# Tuning a minibinder against a NIPSNAP family protein

The starting design is an 83-residue minibinder that rests two helices against a NIPSNAP family protein from Actinomycetes.

Target: MSVFEYRHYELAPGKQELTRRYVRECSEPNMARHGFRMTGPWEVIAGTTNSLHYLLEWEDFDARERAWQDFYADPDYRKDRARIMADGELALRANVAFWRPMPDPVPSPH

Starting binder: GPQAEDQSILERATAASVEKLERHGAQFAGTTSPETRRGVRSLIRDTLQALRDTFEVFVASGLPGDEARRLVEESNARYGPLL

The predicted pose of the binder on its target:
Amino acid sequence: MSVFEYRHYELAPGKQELTRRYVRECSEPNMARHGFRMTGPWEVIAGTTNSLHYLLEWEDFDARERAWQDFYADPDYRKDRARIMADGELALRANVAFWRPMPDPVPSPH
Amino acid sequence: GPQAEDQSILERATAASVEKLERHGAQFAGTTSPETRRGVRSLIRDTLQALRDTFEVFVASGLPGDEARRLVEESNARYGPLL
């Protein structure tokens, strides 16, 4: 059964453009090498702005753990991150939730 | 200045990670669902790593990190057993 990982980053003030660069130059290329299945990324135009959102799909939690461990340990990712983060920190908070497809309701006992 | 701004951001990121651990720990304690506990363990593991990563930035930047070190040690002791 698929597990969905929703990621919501609350950005530091004034960091929107640097975050776009981080996503295009660091997150996306390194995630592509590690087989991440991403939908998005999205910015919010109205509501809780100054934020970045995306969704990841996994076969299960074990696949999710392996992919992130390999991603964070990758020297190419670490080099790209260090290059971008030299200009300052991007996010105040990363909010993460795991979702499943809504299961069918239990049959009513009529 | 820039260094003072960087330190403030790191302190806020540290505080945010501690706050997240408190919420995740409460969710773990408040459920008997194996699926929920499995997911919350992943969130706790990630947040502990983020806390350590933030502390490593304090060190690499030569910023005063005694509080961040204390929080890493405290959080590992408190939440590590749940993993």

Helix 1 runs along target Glu89, Leu92 and Arg93. Helix 2 covers target Phe61, Val96 and Phe98, with salt bridges around them. Every structure and change in binding here comes from prediction, not measurement.

Each mutant is built from the best design so far, the incumbent, and compared with it. Residues are the binder's unless marked as the target's.

## Gly39 to Glu

Problem: Does the Gly39 to Glu mutant lose affinity?

Solution: Yes, predicted affinity drops. Gly39, on helix 2, just grazes target Phe61 and Phe98, and the mutant has no reliable bound arrangement. A charged side chain probably fits poorly against these rings.

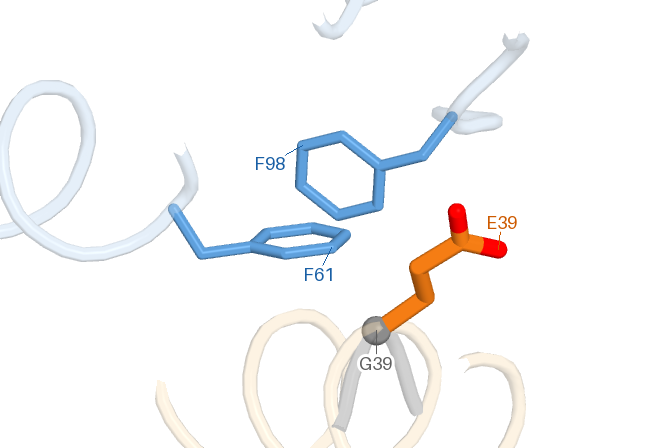
Gly39 to Glu overlaid on the earlier pose, with the old residue gray, the new orange, and target Phe61 and Phe98 blue. Throughout, dashed lines are the polar contacts of just the one model drawn; the text follows the consensus of the predictions, so the two can differ.

## Ser42 to His

Problem: How should Ser42 to His compare with the incumbent?

Solution: Binding is likely impaired. On helix 2, serine hydrogen-bonds to target Glu65 and touches target Phe98. With histidine, the binder's placement becomes uncertain, perhaps because the ring needs more room.

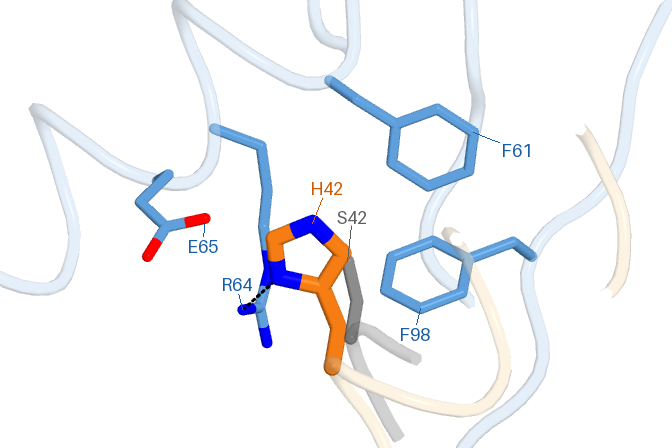
Ser42 to His among target Phe61, Arg64, Glu65 and Phe98.

## Val18 to Ile

Problem: Does Val18 to Ile make the binder stickier?

Solution: No, it is predicted to be about equally sticky. Neither side chain at this helix 1 position keeps contact with the target, and valine stays.

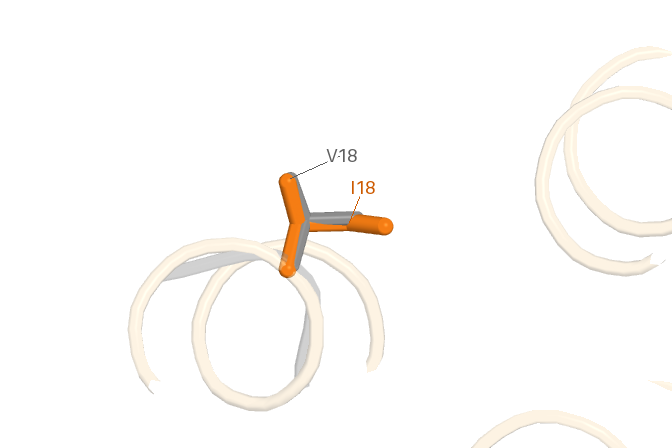
Val18 to Ile, with no target residue close enough to draw.

## Ser42 to Phe

Problem: Is binding lower or higher after Ser42 to Phe?

Solution: Predicted binding is lower. Phenylalanine cannot supply serine's hydrogen bond to target Glu65, and no convincing complex emerges. Crowding is again plausible.

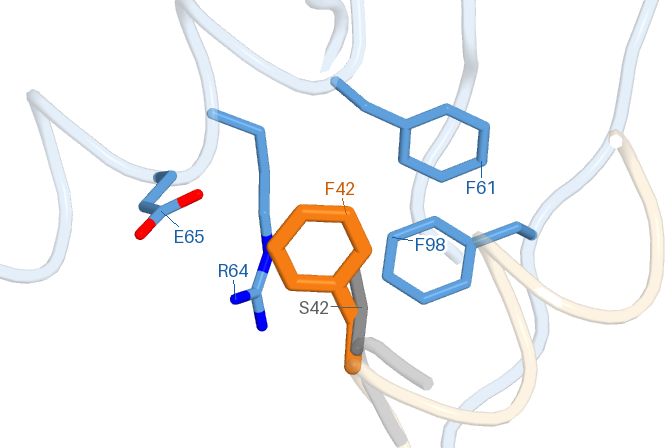
Ser42 to Phe beside target Phe61, Arg64, Glu65 and Phe98.

## Ala13 to Gln

Problem: Does binding rise after Ala13 to Gln?

Solution: Yes, computed binding rises sharply. Alanine, on helix 1, only brushes target Leu92. Glutamine rests against it and hydrogen-bonds to the target's Glu89 and Ala91 backbone, while Ile9 also gains contact with that leucine. The longer, polar side chain apparently reaches partners that a methyl group cannot. Gln13 carries forward.

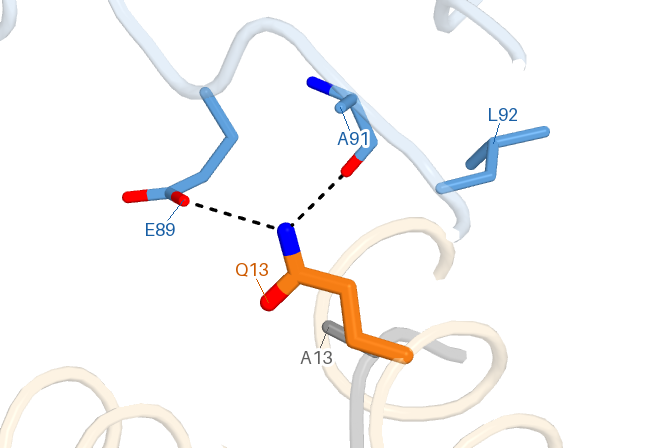
Ala13 to Gln with target Glu89, Ala91 and Leu92.

## Asp6 to Arg and Val57 to Arg

Problem: Do Asp6 to Arg and Val57 to Arg cost affinity?

Solution: No, predicted affinity improves. Asp6, on helix 1, has no lasting contact, and Val57, on helix 2, scarcely reaches target Glu89. Both arginines form salt bridges with that glutamate, and binder Glu5 gains one with target Lys15. Both mutations are kept, though their contributions cannot be separated here.

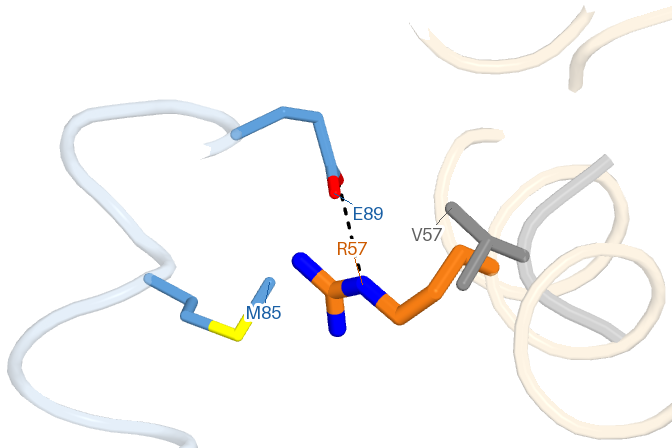
Val57 to Arg near target Met85 and Glu89.

## Ile9 to Phe

Problem: What outcome is expected from Ile9 to Phe?

Solution: Binding is likely impaired. On helix 1, isoleucine nestles against target Ala12, Glu89 and Leu92. Phenylalanine adds target Ala91, but Leu10 loses target Glu89 and binder Glu5 loses its salt bridge. The ring may nudge its neighbours out of place.

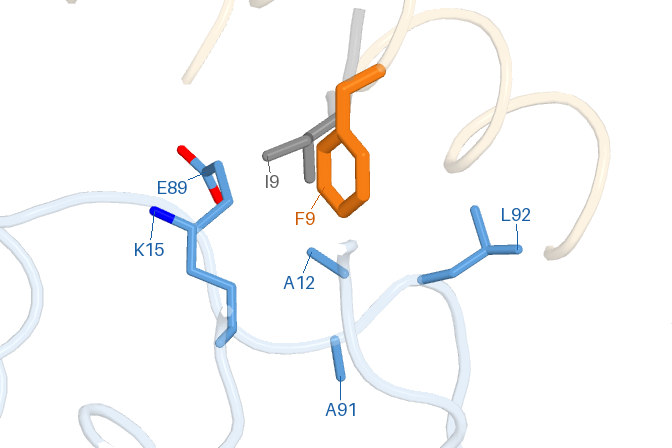
Ile9 to Phe amid target Ala12, Lys15, Glu89, Ala91 and Leu92.

## Arg12 to Lys

Problem: Is the binder stickier with Arg12 to Lys?

Solution: No, modelled binding is about equal. Both long, positive side chains reach from helix 1 to lie against target Leu92. New contacts elsewhere, from Arg6 and Asp46, bring no clear benefit, so Arg12 stays.

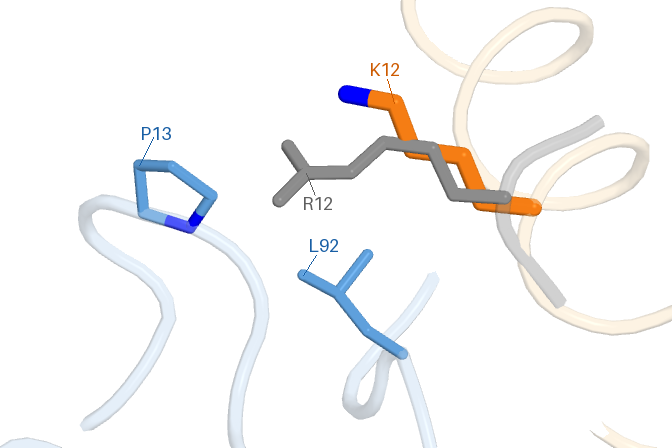
Arg12 to Lys beside target Pro13 and Leu92.

## Ser42 to Asn and Arg57 to Asn

Problem: Is binding lower or higher after Ser42 to Asn and Arg57 to Asn?

Solution: It is predicted to be lower. Position 42 switches its hydrogen bond from target Glu65 to target Arg64 and adds contact with target Phe61. The short, neutral Asn57 loses the salt bridge to target Glu89. Either mutation could be responsible.

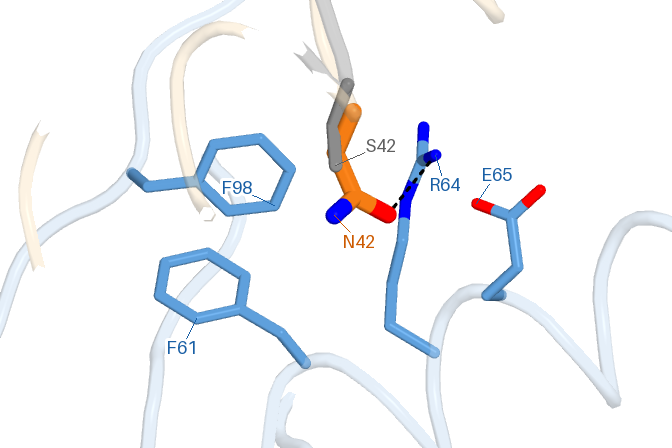
Ser42 to Asn with target Phe61, Arg64, Glu65 and Phe98.

## Arg6 to Glu and Arg38 to Ala

Problem: Does binding rise with Arg6 to Glu and Arg38 to Ala?

Solution: No, computed binding falls. Glu6 puts a negative charge beside target Glu89, replacing an attraction. On helix 2, Ala38 still touches target Phe61 but gives up arginine's salt bridge to target Asp62. Both losses may contribute.

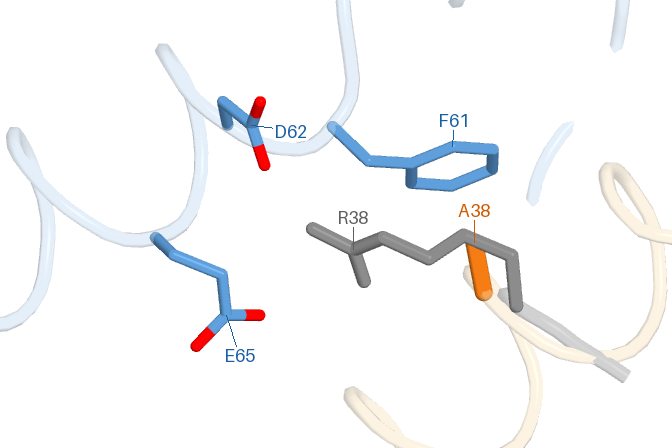
Arg38 to Ala near target Phe61, Asp62 and Glu65.

## Ser42 to Arg

Problem: Does the Ser42 to Arg mutant lose affinity?

Solution: Yes, a loss is predicted. Arginine replaces serine's hydrogen bond with salt bridges to target Asp62 and Glu65, but Arg38 loses its own bridge to that aspartate. A large side chain here may gain contacts at a neighbour's expense.

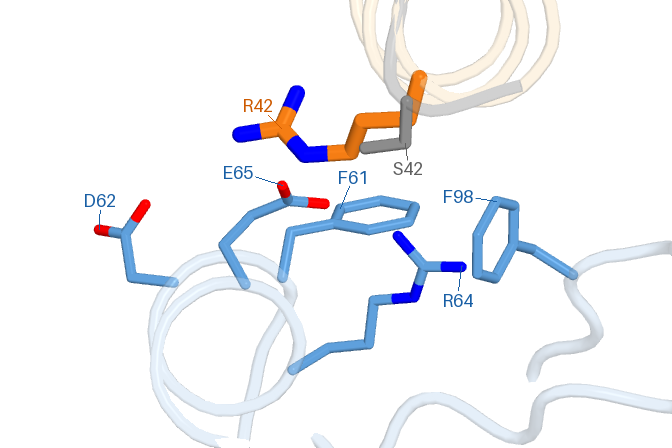
Ser42 to Arg among target Phe61, Asp62, Arg64, Glu65 and Phe98.

## Gln49 to His

Problem: How should Gln49 to His compare with the incumbent?

Solution: Binding is likely improved. Glutamine has no consistent partner at this helix 2 position, whereas histidine leans on target Tyr72, plausibly a favorable meeting of rings. Arg6 also gains contact with target Gly88 and hydrogen bonds to the target backbone at Met85 and Ala86. His49 joins the incumbent.

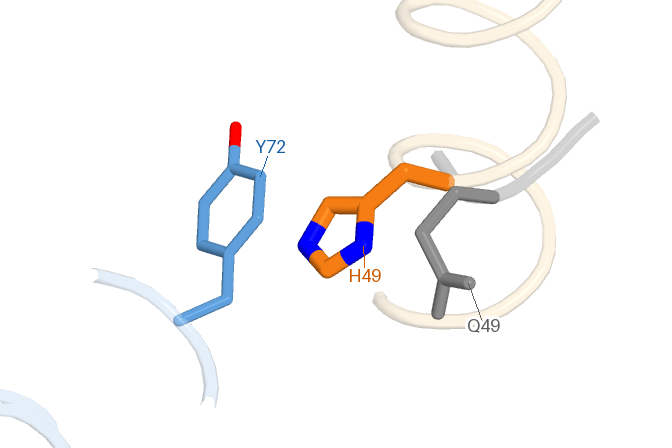
Gln49 to His beside target Tyr72.

## His49 to Phe and Arg57 to Tyr

Problem: Do His49 to Phe and Arg57 to Tyr make the binder stickier?

Solution: No, it is predicted to be far less sticky. Phe49 still meets target Tyr72. Tyr57 hydrogen-bonds to target Arg81 but forfeits the salt bridge to target Glu89, and Arg6 loses its hydrogen bonds to the target backbone. The missing charge may matter, but neither mutation is tested alone.

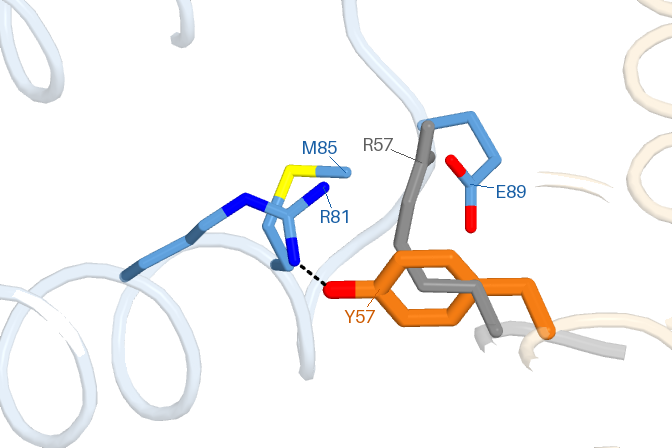
Arg57 to Tyr with target Arg81, Met85 and Glu89.

## Arg38 to Tyr and Asp46 to Trp

Problem: Is binding lower or higher after Arg38 to Tyr and Asp46 to Trp?

Solution: Modelled binding is lower. Tyr38 trades the salt bridge to target Asp62 for a hydrogen bond. Further along helix 2, Trp46 contacts target Glu65, Trp68, Gln69 and Tyr72 but surrenders aspartate's bridges to target Arg7 and Arg64. The new packing seemingly cannot repay the lost charge pairs.

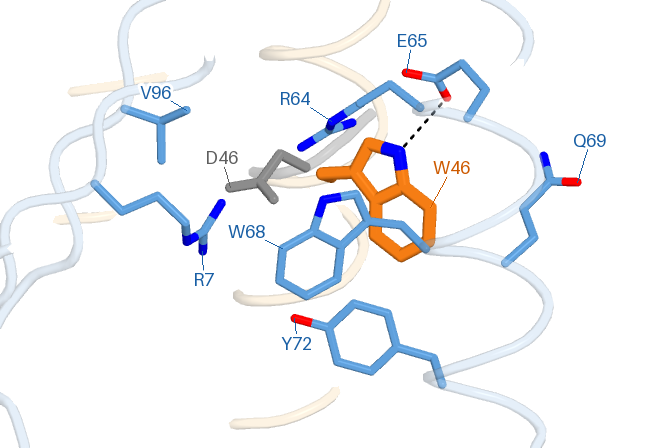
Asp46 to Trp amid target residues including Arg7, Arg64, Trp68 and Tyr72.

## Arg6 to Phe

Problem: Does binding rise after Arg6 to Phe?

Solution: No, predicted binding falls steeply. Phenylalanine still touches target Glu89, but arginine's salt bridge and backbone hydrogen bonds vanish, as does binder Glu5's bridge. An uncharged ring seems a poor match for this acidic target loop.

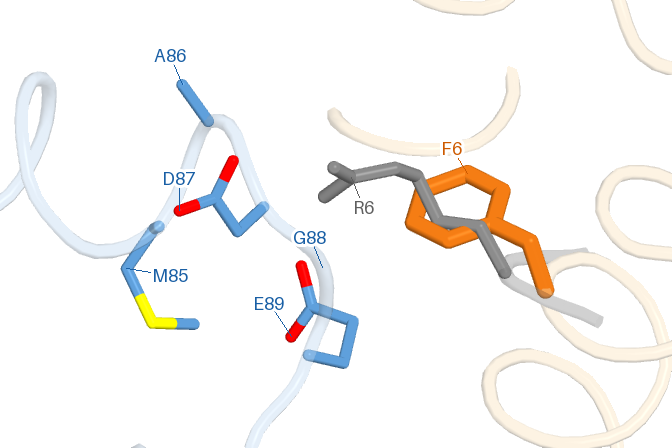
Arg6 to Phe beside target Met85 through Glu89.

## Leu10 to Phe and Arg57 to Val

Problem: Do Leu10 to Phe and Arg57 to Val cost affinity?

Solution: Yes, computed affinity declines. On helix 1, Phe10 loses leucine's contact with target Glu89, and Val57 cannot form arginine's salt bridge to it. Arg6 also sheds contacts. A looser hold on this loop is a likely cause, with each mutation's share unknown.

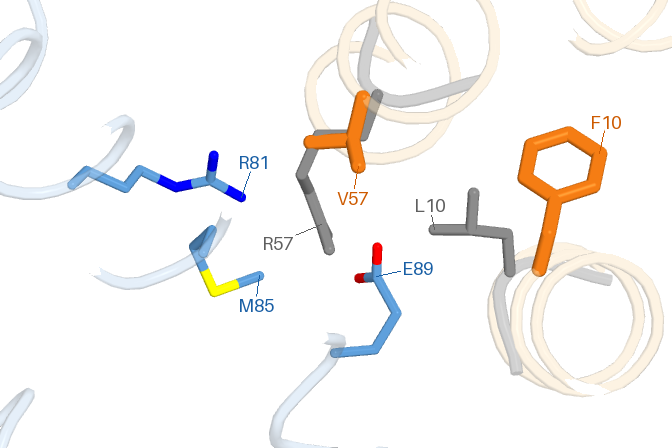
Arg57 to Val and Leu10 to Phe with target Arg81, Met85 and Glu89.

## Arg6 to Lys

Problem: What outcome is expected from Arg6 to Lys?

Solution: Binding is likely comparable, so Arg6 stays. Lysine touches target Glu89 but loses the same salt bridges and hydrogen bonds as phenylalanine. Those contacts therefore do not explain the different outcomes, and positive charge near the loop may matter more than any particular bond.

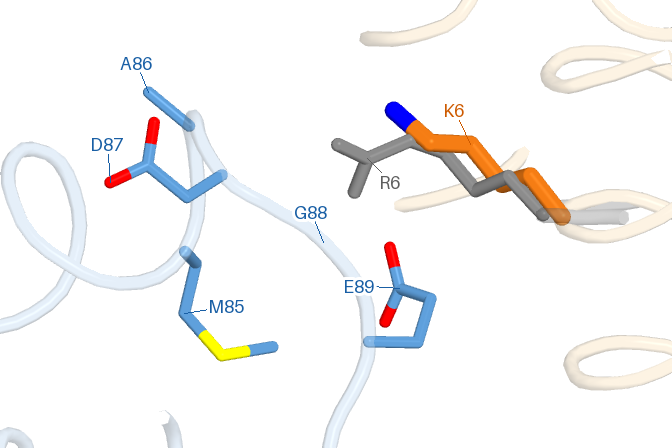
Arg6 to Lys beside target Met85 through Glu89.

## What this target wants

The best design combines Asp6 to Arg, Ala13 to Gln, Gln49 to His and Val57 to Arg. It is predicted to bind far better than the start, with a confidently modelled interface.

Final binder: GPQAERQSILERQTAASVEKLERHGAQFAGTTSPETRRGVRSLIRDTLHALRDTFERFVASGLPGDEARRLVEESNARYGPLL

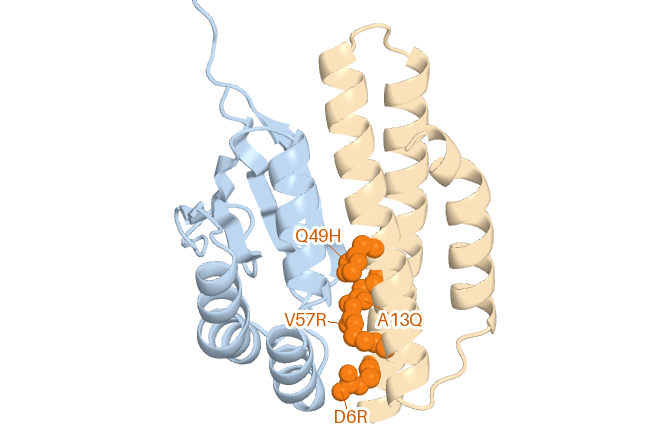
The final complex, with the target pale blue, the binder pale orange and the side chains changed from the start as orange spheres.

The predictions favor surrounding target Glu89 with complementary partners: a hydrogen-bonding glutamine at binder position 13, arginine or lysine at 6, and probably arginine at 57, which changes only in paired mutations. Nearby, isoleucine suits position 9, and either arginine or lysine serves at 12.

On helix 2, they favor tiny Gly39 and small, polar Ser42 against the target's phenylalanines, and histidine at 49 against target Tyr72. Paired mutations also suggest preserving the salt bridges of Arg38 and Asp46. The changes to avoid are larger side chains at 39 and 42, phenylalanine at 6 or 9, and trading charge pairs for aromatic bulk, even when the bigger residue touches more of the target.